# Mutating a minibinder against an Ectobacillus SCP2 domain-containing protein

The target was an SCP2 domain-containing protein from Ectobacillus.

Target sequence: MISLLQSFAMHAQGQEHLKPLLPKQERAVSFRFGGESCTIRLSQQGITVSEGEESVEVVTVQQEEDLQKLLAGAVRMQPLLRRKGMVYTGTYRTLLLLESLFYVSQPLEQGA

Starting binder: PNYSYELIVLTEEEIKKAKKDEKKILKKVHKKFQKKILKKLKKLEKAKKKKKEKGKKAKKKEIKKAKEILKKIAELIRSLLRA

In silico complex, binder last:
């Protein structure tokens, strides 16, 4: 799980087209899967991932494949919540941020 | 000692208003994002016309990616509006 989020952070960090979606003040979201936890931190200054549950805003992942699809922008987050493929506890604003960021995170760089 | 505090209970109408306000804020963010992608798409199309060799293929791939992102933004905006 943490490797998937670390890979996303490496991929998404520095993508100029994503900056309007990122908050000015850092926002932390924790992910749970299979007894593991990690925390992703999102801001215009960068995207980082650390081990452990360090936020009260938590996404619980039921299937690793759903997390893979979410981070690839292949599915939107709200349908996964409706099908109970993920469980989210936190603010609605953070939910909308996560859905938007993951869904439009495809790299948009020349020569990549 | 800890003092008792009164919990402020939001009504269903107040909760609905707060969610509506969050959707409005995100809609503005998405429209700003959409403008930025449209500017980039315009620059990529100009660069493609200027290049007539190997650079055209790379620009075509980036143009396709930008158009896919615009489609996804429109889907997100549409789902926020639902009107």
């Amino acid at each position: 799980m943490i490797s998937l989020l670390q890979s996303f952070a490496m991929h998404a960090q520095g993508q100029e087209h994503l900056k309007p979606l990122l908050p000015k003040q850092e926002r932390a979201v924790s992910f749970r899967f299979g007894g593991e936890s990690c925390t992703i931190r999102l801001s215009q200054q960068g995207i980082t991932v650390s081990e452990g549950e360090e936020s009260v805003e938590v996404v619980t992942v039921q299937q690793e494949e759903d997390l893979q699809k979410l981070l690839a922008g292949a599915v939107r987050m709200q349908p996964l919540l409706r099908r109970k493929g993920m469980v989210y506890t936190g603010t609605y604003r953070t939910l909308l941020l996560l859905e938007s960021l993951f869904y439009v995170s495809q790299p948009l760089e020349q020569g990549a | 000692p800890n003092y008792s505090y009164e919990l402020i209970v939001l009504t269903e109408e107040e909760i609905k208003k707060a969610k509506k306000d969050e959707k409005k804020i995100l809609k503005k963010v998405h429209k700003k994002f959409q403008k930025k992608i449209l500017k980039k798409l315009k620059k990529l199309e100009k660069a493609k016309k200027k290049k007539k060799e190997k650079g055209k293929k790379a620009k075509k791939k980036e143009i396709k990616k930008a158009k896919e992102i615009l489609k996804k933004i429109a889907e997100l905006i549409r789902s926020l509006l639902r009107a």

All structures and binding changes here were computed, and none was confirmed by measurement.

## 1. K72→R

With K72→R, the binder's predicted association with the target improved. On helix 2, arginine kept lysine's hydrogen bonds to the target backbone at G73 and Y103. The pose shifted, bringing binder L10 and I15 against target Y92, while binder H30 lost its hydrogen bond to target S100. The benefit may have come from that repositioning, and R72 was carried forward.

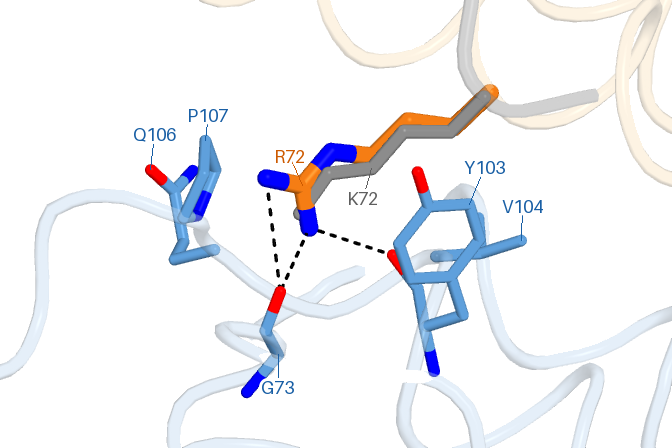
K72→R beside target G73, Y103 and Q106, with the old side chain gray, the new one orange and target residues blue. Here and below, any dashes link polar atoms that lie close in one sampled model; some don't hold up in repeat predictions, and the text doesn't count them.

## 2. A18→Y + K65→I

In the model, A18→Y + K65→I left binding about level with the best design so far. Tyrosine on helix 1 touched target Y92 but lost alanine's contact with R93, and isoleucine on helix 2 gave up target L108. In the shifted pose, binder E22 and K23 replaced L10 and I15 against target Y92, perhaps offsetting the losses. Neither mutation was kept.

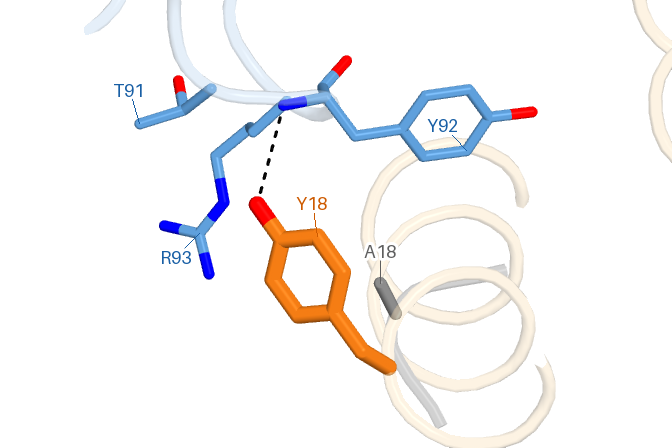
A18→Y near target Y92 and R93, with the old binder overlaid on the new pose.

## 3. K32→F + K65→W + I69→N + I73→M

These four mutations were predicted to hurt. Binder K32 had grazed target P20, while K65, I69 and I73 had rested against target L108, H17 and V104, respectively. The variant had no reliable pose, so its contacts could not explain the decline.

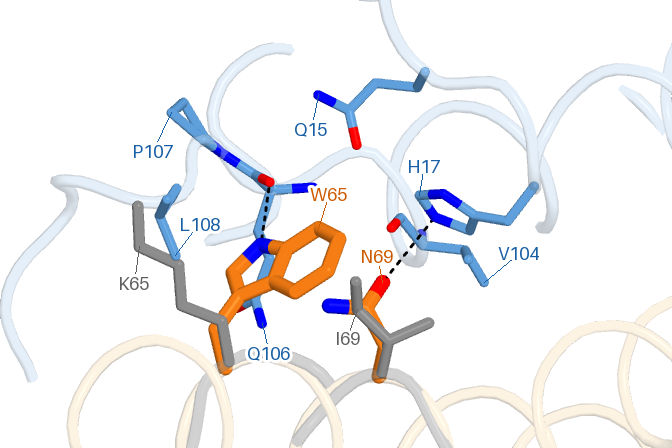
K65→W and I69→N near target H17, V104 and L108.

## 4. K40→L

With K40→L, the modelled association deteriorated sharply. This helix 1 lysine had made no stable target contact, and the variant could not be placed with confidence. Replacing a charge with a hydrophobic group may have disturbed the binder, but the contacts offered no explanation.

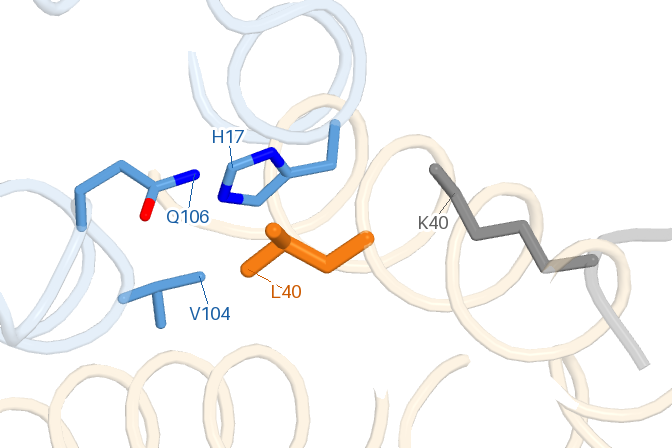
K40→L overlaid on the earlier pose, with target H17, V104 and Q106.

## 5. L76→A

In the model, L76→A left the binder worse at binding. The helix 2 leucine had nestled among target R76, E99, S100 and Y103. Alanine probably left that space underfilled, although no dependable pose emerged to show it.

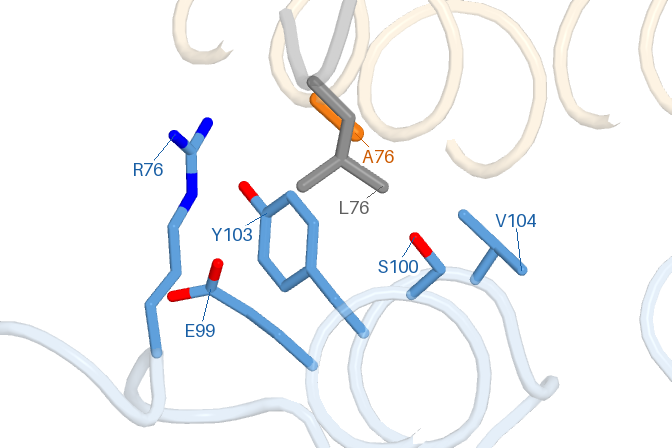
L76→A among target R76, E99, S100 and Y103.

## 6. E75→D

The E75→D change made little predicted difference and was not kept. The shorter acid on helix 2 still hydrogen-bonded to target Y103 but no longer lay against it. The hydrogen bond may have mattered more than the packing.

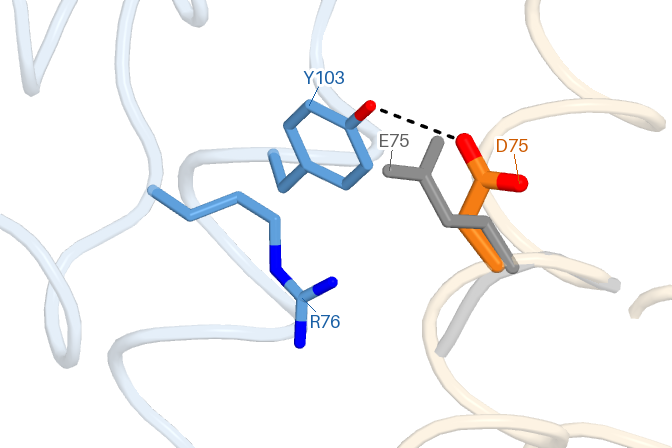
E75→D beside target R76 and Y103.

## 7. P1→N + A18→V + K52→D + A58→R

With these mutations, the computed association improved, and all four were carried forward. Only position 18 touched the target steadily, with valine meeting Y92 and R93 as alanine had. As the pose shifted, binder D21 took over from E22 in a salt bridge to target R93, and binder I25 and K28 reached target P20. No single mutation could be credited.

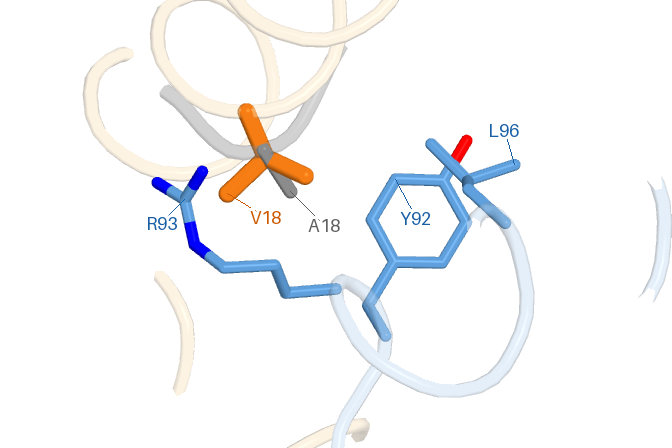
A18→V beside target Y92, R93 and L96.

## 8. N2→H + S4→T

Modelled binding was no better or worse with N2→H + S4→T. Histidine brushed target L81, K84 and V87, where asparagine had made no lasting contact. Serine had grazed target T89, whereas threonine formed a backbone hydrogen bond with target Y88. Threonine generally suits strands, but the pair brought no clear benefit and was dropped.

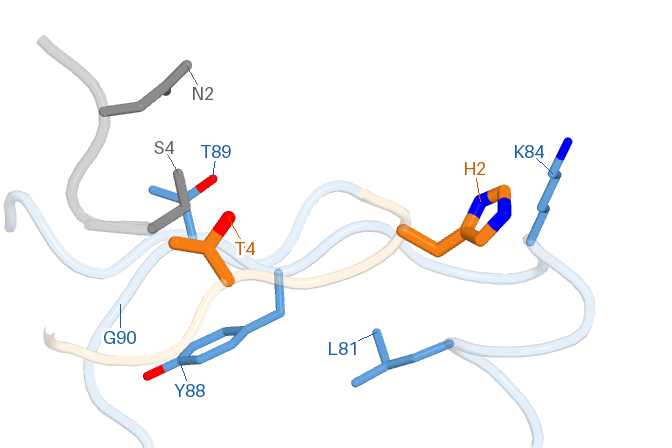
S4→T and N2→H near target L81, K84, Y88 and T89.

## 9. L26→F

The L26→F change was predicted to hurt. On helix 1, phenylalanine pressed against target L21 and S100, which leucine had only skimmed. However, binder E22 lost its hydrogen bond to target S100, and binder I25 and K28 left target P20. The larger ring may have gained contact at its neighbours' expense.

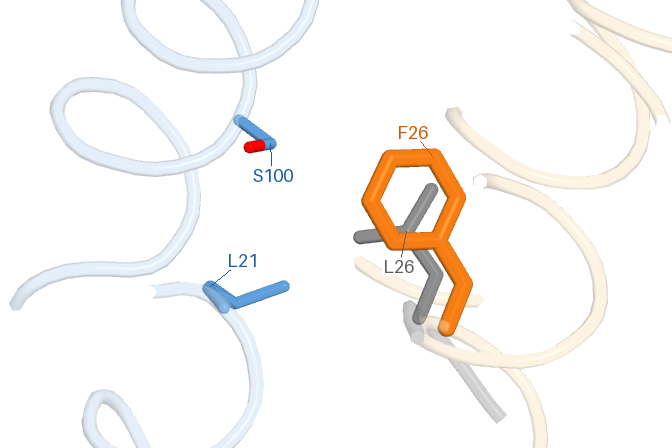
L26→F beside target L21 and S100.

## 10. E62→M

With E62→M, the predicted association improved, making this the best design so far. Glutamate on helix 2 had lacked a steady partner, whereas methionine lay against target L108 and E109. Binder F33 and K40 also reached L108, and binder R58 formed a salt bridge with E109. A flexible, nonpolar side chain plausibly suited the target's leucine while removing repulsion from its glutamate.

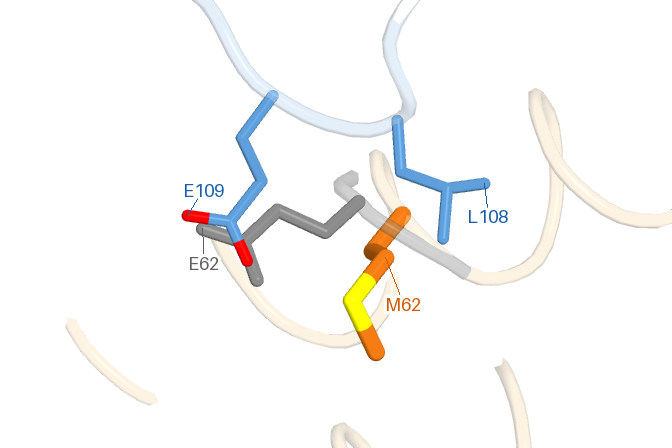
E62→M beside target L108 and E109.

## 11. S4→R + V29→I + K36→R + L76→F

In the model, this combination left the binder far worse at binding. Position 4 still only grazed the target, and position 36 moved from target L108 to E16. Binder I29 and F76 kept their predecessors' partners. Their extra bulk may have fitted poorly, but the contacts did not identify a culprit.

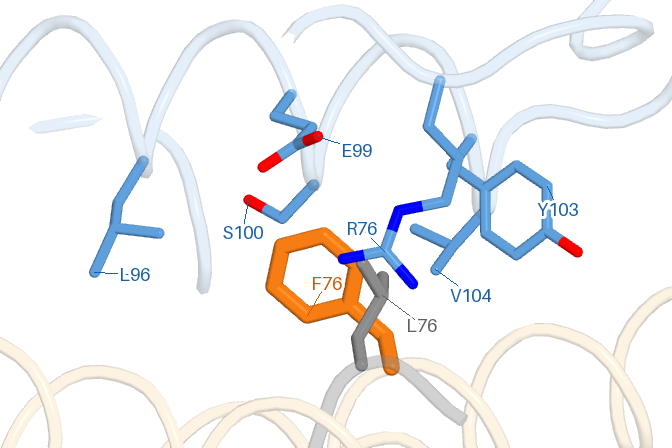
L76→F among target R76, E99, S100 and Y103.

## 12. N2→T + I15→F + V29→L + I69→V

With these mutations, the computed association deteriorated. Position 2 lost its faint contacts, while phenylalanine at 15 met target Y92 more fully than isoleucine had. Binder L29 retained target H17, P20 and L21, and binder V69 retained target Q106. Nearby binder I25 and K32 lost contacts, so enlarging position 29 may have unsettled helix 1, though it was never tested alone.

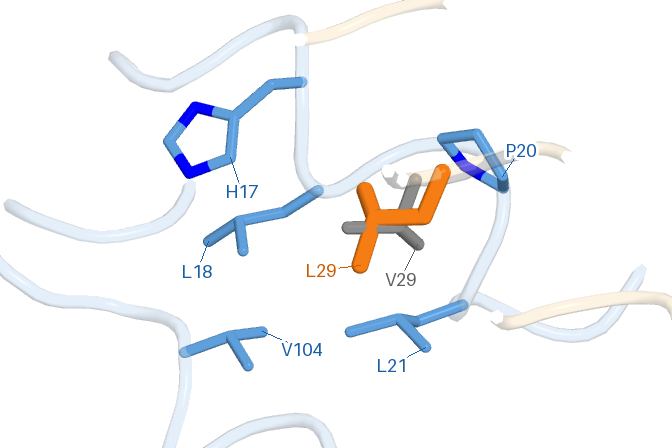
V29→L near target H17, P20 and L21.

## 13. Y3→K + I73→L

The Y3→K + I73→L change hurt predicted binding. Lysine lost the loop tyrosine's light contacts with target L81, M86 and V87, while leucine on helix 2 still met target V104. Either a charge near that nonpolar patch or the altered branching at 73 could have been responsible.

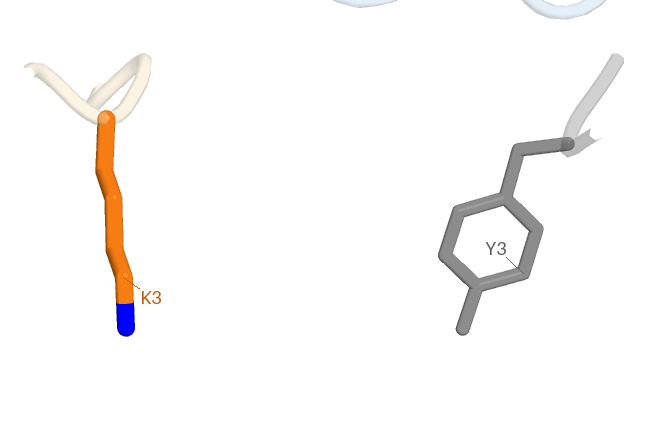
Y3→K with the old binder overlaid on the new pose and no target residue close enough to draw.

## 14. K32→Y + F33→L

With K32→Y + F33→L, the modelled association held about steady. On helix 1, position 32 traded target P20 for E16, and position 33 lost target L108. Both still touched target H17, which may explain the tolerance. The pair was not kept.

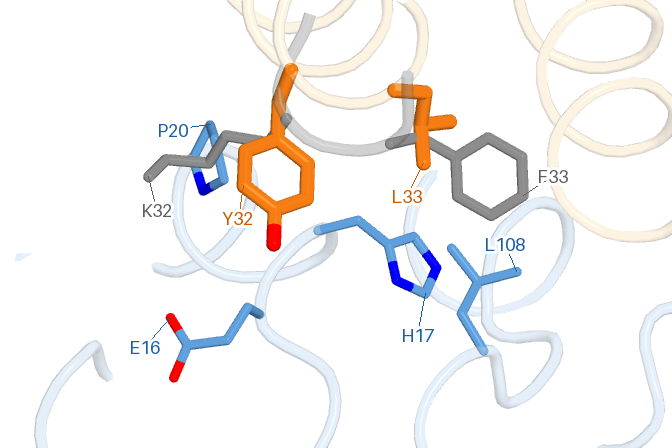
K32→Y and F33→L near target E16, H17, P20 and L108.

## 15. L7→N + K19→P

In the model, L7→N + K19→P left binding far worse. Both positions lost target Y92, the pose shifted, and binder Y5 and E6 lost their hold on target Y88. Asparagine is a poor substitute for a hydrophobic loop contact, and proline can disrupt a helix, so either could have contributed.

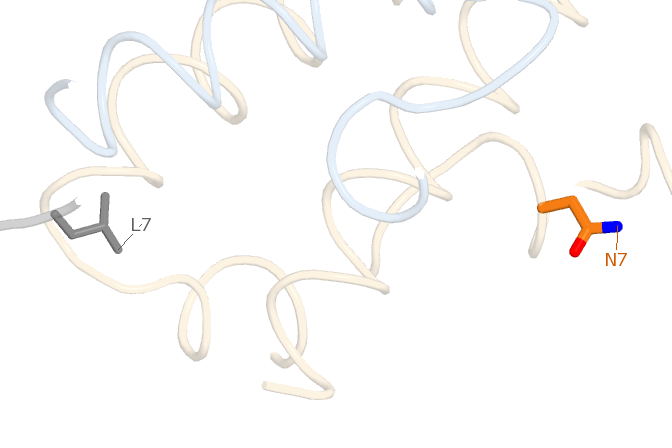
L7→N with the old binder overlaid on the new pose and no target residue within drawing range.

## 16. V18→Y

The V18→Y change did essentially nothing to predicted binding, so valine stayed. Tyrosine kept the contacts with target Y92 and R93. Binder I15 gained contact with Y92 while binder D21 lost its salt bridge to R93, possibly an even trade.

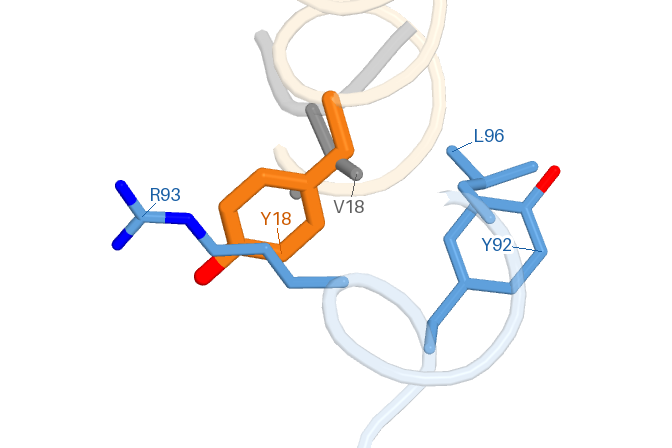
V18→Y beside target Y92, R93 and L96.

## 17. E6→P + E22→Q

With E6→P + E22→Q, the predicted association improved, and both were kept. On helix 1, glutamine preserved glutamate's contact with target L96 and hydrogen bond to S100. It added a hydrogen bond to the L96 backbone, which an amide can donate and a carboxylate cannot.

Proline, lacking a backbone NH, gave up position 6's hydrogen bonds to target Y88 and G90, but binder Y5 now paired with the Y88 backbone. The gain could have come from the amide, the rearranged strand or both.

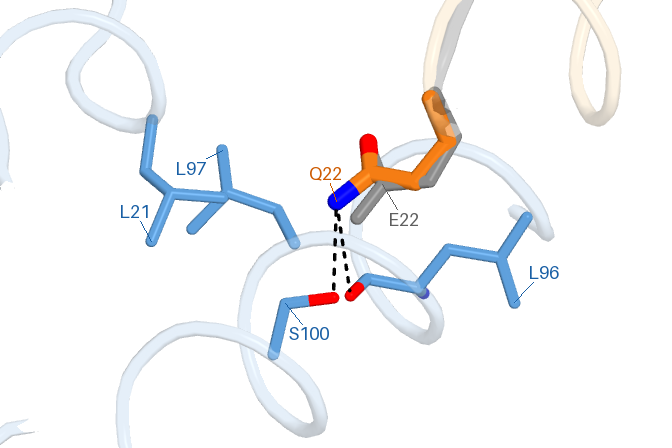
E22→Q near target L21, L96, L97 and S100.

## What the predictions favor

The best design overall was predicted to bind far better than the start. It carried P1→N + E6→P + A18→V + E22→Q + K52→D + A58→R + E62→M + K72→R.

Final sequence: NNYSYPLIVLTEEEIKKVKKDQKKILKKVHKKFQKKILKKLKKLEKAKKKKDEKGKKRKKKMIKKAKEILKRIAELIRSLLRA

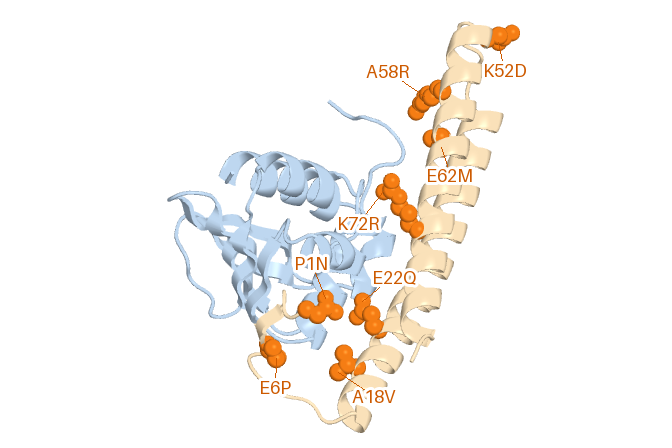
The final complex, with the target pale blue, the binder pale orange and side chains that differ from the start as orange spheres.

The predictions favored a binder whose Y3, Y5 and L7 paired through their backbones with target Y88 and G90, with nonpolar residues at 10, 15 and 18 around target Y92. Along helix 1, the favored design placed an acid at 21 against target R93, an amide at 22 against target L96 and S100, and a compact valine at 29 against target H17, P20 and L21.

On helix 2, single mutations supported methionine at 62 beside target L108 and E109, arginine at 72 against the target backbone, and leucine over alanine at 76. Binder R58 paired with target E109, and either acid at 75 could hydrogen-bond to target Y103.

The predictions disfavored phenylalanine at 26, leucine at 40 and alanine at 76. More tentatively, because these came in combinations, they argued against enlarging 29 or 76, replacing isoleucine at 73, making 7 polar or putting proline at 19.